# A minibinder against a GNAT family N-acetyltransferase

The target is a GNAT family N-acetyltransferase: MANAPASIREGTRPGDLGAVAALHGVLYTREYGMDATMEAYVAAGLADLWLAWARDGTHDAGRLWVADLDGEVVGATGLTRGDEAPGWYQLRWVVLDPRARGHGLGRALFEAAMAEARTRDAAGVYLWTIAGLEAAHHLYKSAGFRLTHSEPARKWGVEAVEQRMELAL

We start from this minibinder: GLLDFDLSDPEAREELGRLARQALAAERRLRSGESDPEADEEILQEFREFVRAAIEESSARNGKGYDLDRAVADVLEYYRQQRAI

Backbone model:
């Protein structure tokens, strides 16, 4: 047990909601100059997921995975039922602290979410992202996701290029 | 936090979000020309009717007037901001 460096677990513990939201807020503000609304939208989406779990008594609405490094949450990926097309799921809340690089955690989080989609017999998986998230973008392209939409947008206090990618399963 | 709606009912809040995300997807398909425009326009109309019902109920409770076009736009903008997270 001593020297267990990094791991992936389901994000269901008290404090996980807040830790994931804070990680988005701190990293995206520092890296991209986004304003506080970014963190607020993440927190709201995670709160909806938590409340759906409580109401449903199941994880039908979606699941969250977190990366633990030295007892701290340093990354996350979520998979939720998507509303854009029947049988599709959405990857959400993708984040990884730069301190967590070199441990394979980003890939492990992504693979956990994709395995869940396959377990649910998903027709496909889609995501929305911002151009310039190069590490995550490479991971999606390597897995076979394709770009389906790209447009200028004002997001969270900055001008950005919003992109949609998808993978049919 | 969504607009001037009374969203204390969790099921109504969840339905609003579902319909808003479907409306955003329909708008995208219509703009790109990749769609059956009648089906997508029906999705947009369904969303608009849900917003109307919700804001009319809120308006009756608090006695304040409302602007449906603004309410629809504000709901869509909220979910547009949220979807890329």

Every structure and every change in binding here is a computer prediction, with nothing measured at the bench.

## The binder's C-terminal end

Round one puts glutamate in place of Gln82 and tryptophan in place of Ile85, and is predicted to weaken binding sharply. Ile85, the binder's last residue, rests against target Met38, Val42 and Trp156. Tryptophan reaches further, to target Tyr28, Met34 and Val94 among others, while Glu82 forms a salt bridge with target Arg92. Binder Ala84 loses target Trp128, perhaps displaced by its bulky neighbor, but the contacts hardly explain so large a setback.

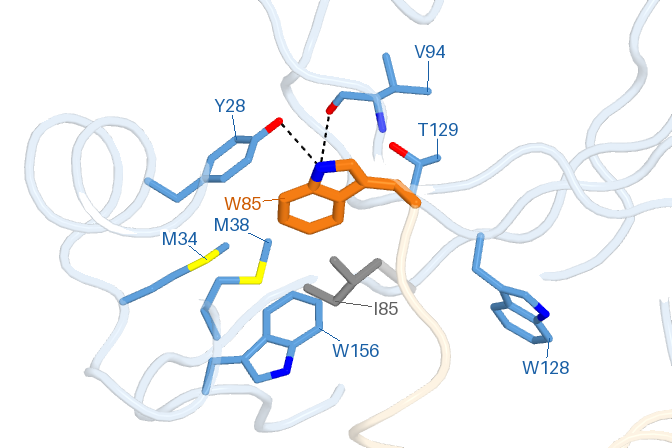
Tryptophan in place of Ile85 near target Met38 and Trp156, with the old side chain gray, the new one orange and target residues blue. Only one of the repeated predictions is pictured each time, with dashes for its possible hydrogen bonds; a bond that most other predictions lack is treated as absent in the text.

Next come valine in place of Arg18, phenylalanine in place of Arg83 and arginine in place of Ala84. They are predicted to destabilize the complex severely, and no reliable pose emerges. In the reference, our best design so far, Arg83 pairs with target Glu162 and Ala84 nestles against target Trp128 and Trp156. Lost charge pairing and crowding are both plausible causes.

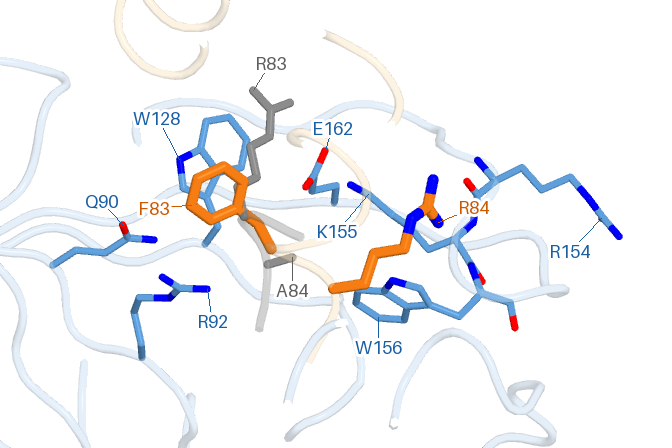
Phenylalanine in place of Arg83 and arginine in place of Ala84, laid onto the earlier pose near target Trp128, Trp156 and Glu162.

With arginine in place of Gln45 and glutamate in place of Arg83, binding is predicted to weaken greatly. Position 45 makes no lasting target contact either way, so suspicion falls on 83. Glutamate still lies against target Trp128, but gives up the salt bridge to target Glu162 and brings a negative charge near target Glu84.

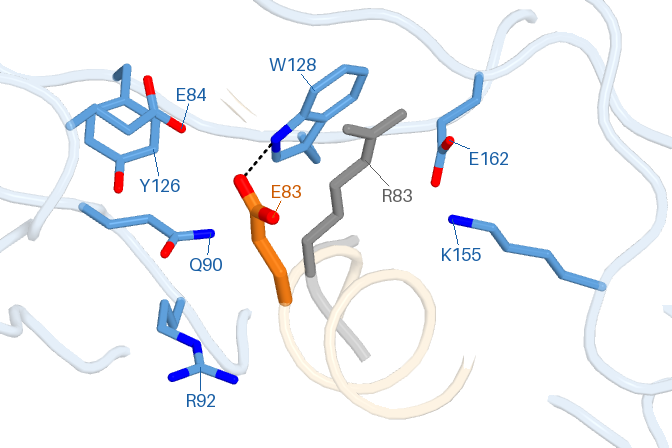
Glutamate in place of Arg83, with target Glu84, Trp128 and Glu162.

## Helices 1 and 3

Histidine in place of Gln22, together with isoleucine in place of Gln82, is predicted to destabilize the complex badly. His22 adds a hydrogen bond to the backbone of target Asp83, and Ile82 extends from target Tyr41 to Ala44. However, binder Arg18 leaves target Asp83, and binder Gln81 loses its hydrogen bonds with target Trp156. Local gains may be costing contacts nearby.

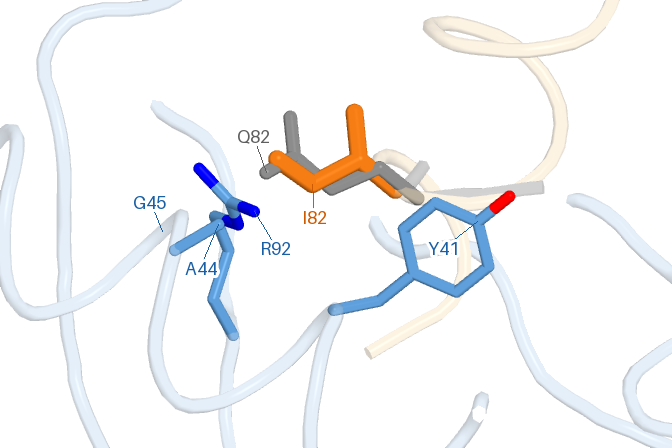
Isoleucine in place of Gln82, beside target Tyr41, Ala44 and Arg92.

Now take valine in place of Gln22, phenylalanine in place of Tyr78 and phenylalanine in place of Gln81. The trio is predicted to weaken binding. Val22 still touches target Asp83, and both new rings touch target Tyr41. But Phe81 lacks the glutamine's hydrogen bonds with target Arg154 and Trp156, and binder Ala84 also parts from that tryptophan, suggesting a looser hold on this edge.

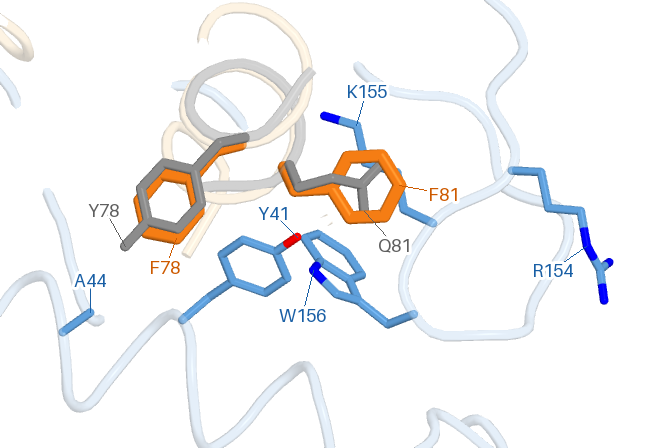
Phenylalanine in place of both Tyr78 and Gln81, near target Tyr41, Lys155 and Trp156.

Round six brings tryptophan in place of Arg28, histidine in place of Arg83 and phenylalanine in place of Ile85. It is predicted to weaken binding drastically, leaving no trustworthy pose. The two arginines had formed salt bridges with target Glu84 and Glu162, respectively, which tryptophan and a mostly neutral histidine are unlikely to replace. We cannot separate that from the larger side chain at 85.

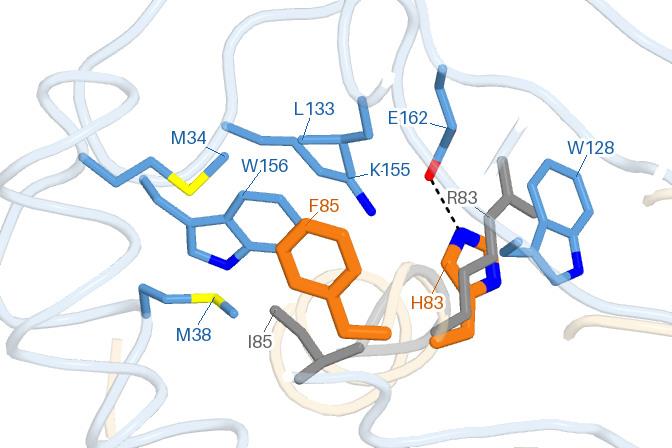
Histidine in place of Arg83 and phenylalanine in place of Ile85, with target Met38, Trp156 and Glu162.

What about threonine in place of Arg28, glutamine in place of Arg80 and tryptophan in place of Gln81? These are predicted to destabilize the complex greatly. Positions 80 and 81 keep their main-chain hydrogen bonds to target Lys155 and Trp156. The short Thr28, though, touches only target His149, giving up the salt bridge to target Glu84 and the packing against target Trp128 and Arg164. That loss is a likely contributor.

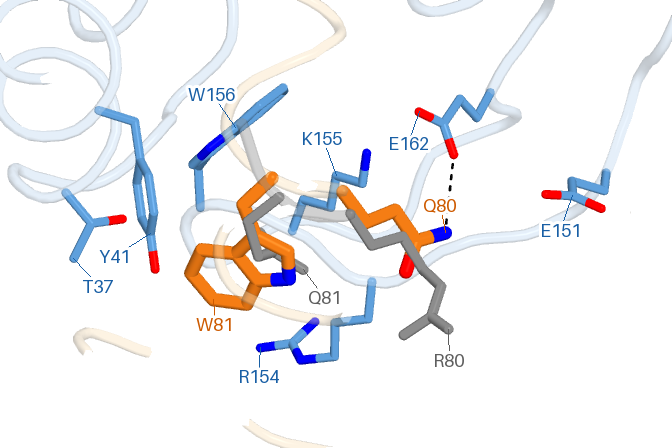
Glutamine in place of Arg80 and tryptophan in place of Gln81, near target Tyr41, Lys155 and Trp156.

Glutamate in place of Ser32 and methionine in place of Gln81 are together predicted to strengthen binding. Ser32 has no stable partner, whereas the longer glutamate hydrogen-bonds to target His149. Flexible, nonpolar Met81 lies against target Tyr41, Lys155 and Trp156, and keeps its main-chain bond to the last, although the glutamine's side-chain bonds are gone. Either substitution could be responsible. Both carry forward into the new reference.

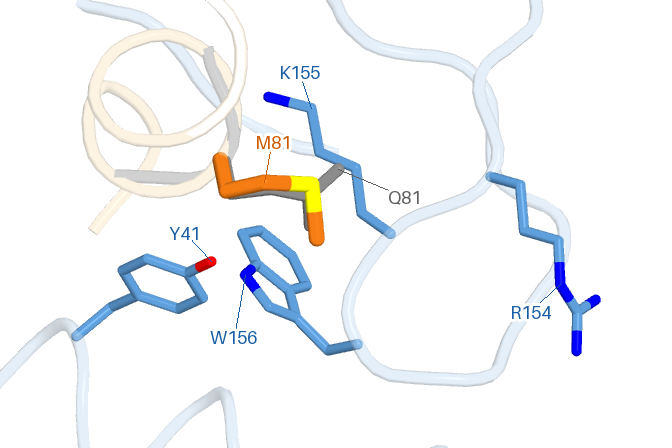
Methionine in place of Gln81, among target Tyr41, Lys155 and Trp156.

Along helix 1, we put aspartate in place of Glu14, alanine in place of Arg21 and methionine in place of Ala25. The complex is predicted to be destabilized. Asp14 preserves the salt bridge to target Arg55, and Met25 still touches target Glu84. But Ala21 cannot pair with target Asp83, and binder Arg28 loses its bridge to target Glu84, so this acidic loop probably misses its positive partners.

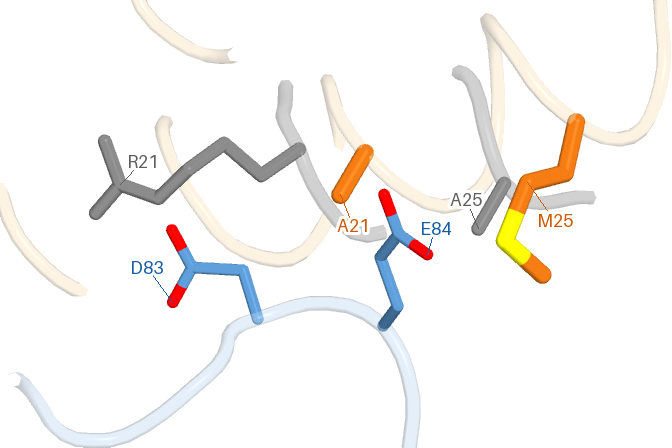
Alanine in place of Arg21 and methionine in place of Ala25, facing target Asp83 and Glu84.

Histidine in place of Glu32 and aspartate in place of Met81 are predicted to weaken binding. His32 only grazes target His149, losing the hydrogen bond. Asp81 gains a hydrogen bond to target Tyr41 and a salt bridge to target Lys155, but no longer packs against target Trp156. Those polar gains may not repay the cost of drawing a charge out of water.

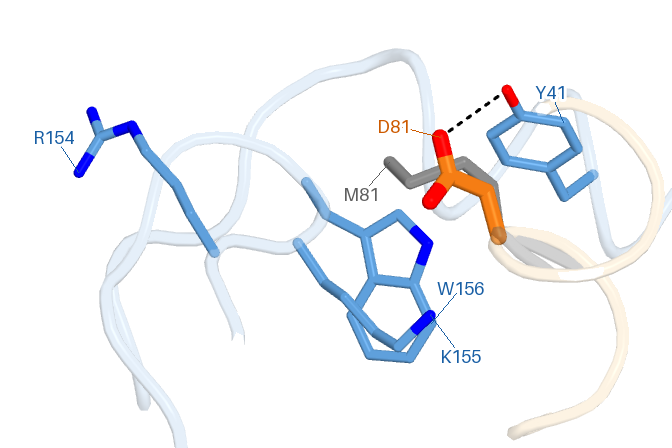
Aspartate in place of Met81, with target Tyr41, Lys155 and Trp156.

## The helical body and the tail

Round eleven places methionine in place of Glu15, proline in place of Leu19 and alanine in place of Ser58, and is predicted to stabilize the complex. None of these positions holds a lasting target contact, before or after. Instead, binder Pro10, Arg13 and Glu14 gain packing against target Leu51, Asp48 and Arg55, respectively. Proline tends to bend helices and might reposition the start of helix 1, but no substitution is tested alone. All three join the reference.

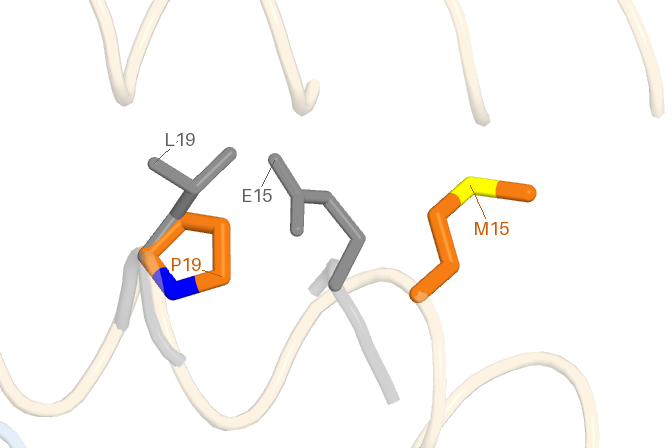
Methionine in place of Glu15 and proline in place of Leu19, with no target residue near enough to draw.

Then we try tyrosine in place of Glu14, leucine in place of Met81 and glutamate in place of Arg83. Binding is predicted to weaken steeply. Leu81 keeps the methionine's contacts, so the charges seem the likelier cause. Tyr14 touches target Arg55 without a salt bridge, while Glu83 forfeits the bridges Arg83 now makes to target Glu151 and Glu162, and again sits near target Glu84.

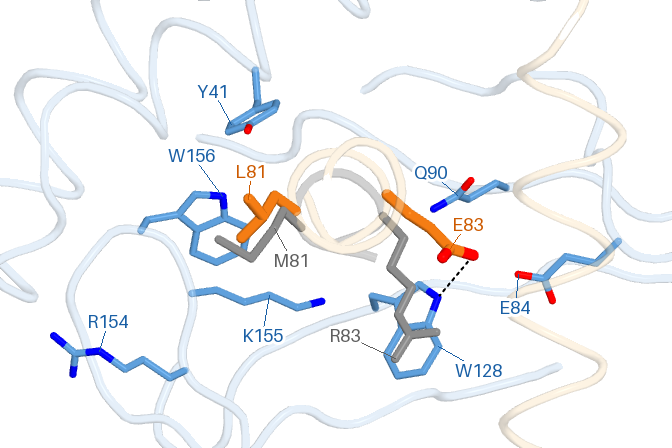
Leucine in place of Met81 and glutamate in place of Arg83, near target Tyr41, Glu84 and Trp128.

Serine in place of Gly1, asparagine in place of Asp40 and proline in place of Ala53 leave predicted binding essentially unchanged. None engages the target consistently, though binder Arg83 loses its bridge to target Glu151 and binder Ile85 a main-chain bond to target Arg92. Those two contacts may be dispensable. The reference stays as it is.

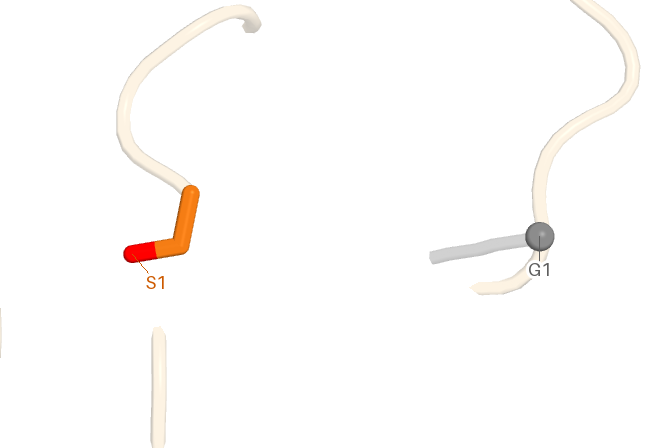
Serine in place of Gly1, with the old binder laid onto the new pose and no target residue near enough to draw.

With tryptophan in place of Arg13, tyrosine in place of Met81 and histidine in place of Ala84, the complex is predicted to be heavily destabilized, and its pose becomes uncertain. Trp13 cannot make the arginine's salt bridge to target Asp48. The other rings may crowd the tail, where Met81 meets target Tyr41 and Ala84 meets target Trp128, but without a dependable structure that remains conjecture.

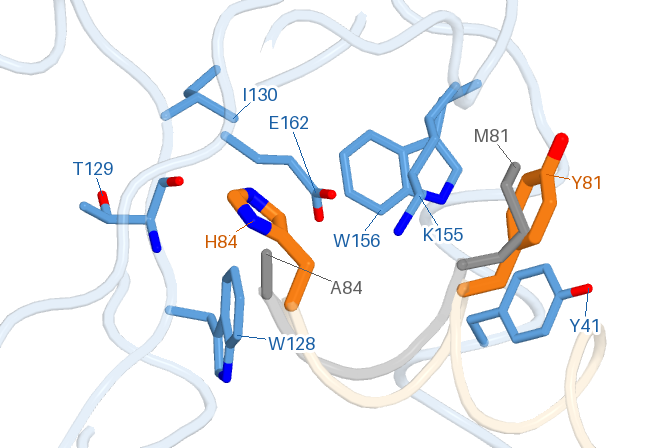
Tyrosine in place of Met81 and histidine in place of Ala84, near target Tyr41, Trp128 and Trp156.

Alanine in place of Arg83 and serine in place of Ala84 are predicted to weaken binding by a wide margin. Ala83 retains only the main-chain bond to target Gln90, losing both salt bridges and the packing against target Trp128. Ser84 hydrogen-bonds to target Lys155 and Glu162, apparently too little compensation, and binder Met81 loses its bond to target Trp156.

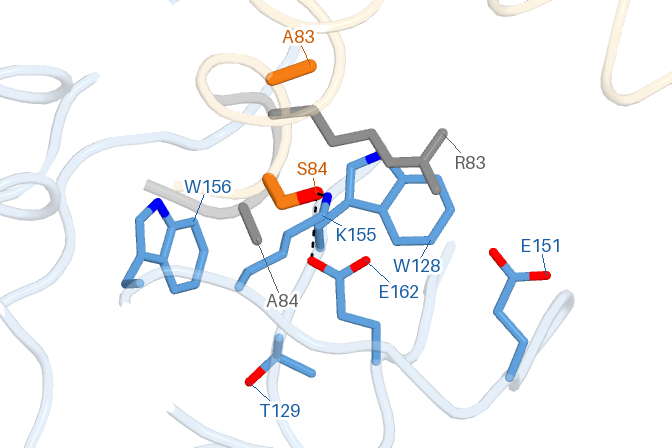
Alanine in place of Arg83 and serine in place of Ala84, with target Trp128, Lys155 and Glu162.

## The whole interface

The best design comes from round eleven and carries Met15, Pro19, Glu32, Ala58 and Met81. It has a confidently modelled interface and is predicted to bind more strongly than the starting design.

Its sequence is: GLLDFDLSDPEAREMLGRPARQALAAERRLREGESDPEADEEILQEFREFVRAAIEEASARNGKGYDLDRAVADVLEYYRMQRAI

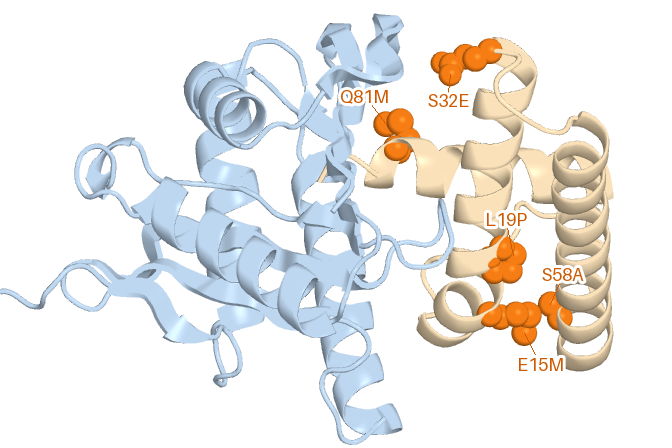
The final complex, with the target pale blue, the binder pale orange and side chains that differ from the start as orange spheres.

So what does this target want? Since substitutions always come in groups, each preference is an inference. Most consistently, the predictions favor arginine at binder position 83, lying against target Trp128 and pairing with target Glu162. Every round that replaces it is predicted to weaken binding greatly.

Along helix 1, they favor complementary charges: binder Arg13 for target Asp48, Glu14 for target Arg55, Arg18 and Arg21 for target Asp83, and Arg28 for target Glu84. Binder Glu32 offers a hydrogen bond to target His149.

At the binder's C-terminal end, they favor flexible Met81 against target Tyr41 and Lys155, polar Gln82, small Ala84, and aliphatic Ile85 against target Met38, Val42 and Trp156. They argue against removing salt bridges, putting an acid at 83, or introducing rings at 81, 84 and 85, even when a larger side chain reaches more of the target.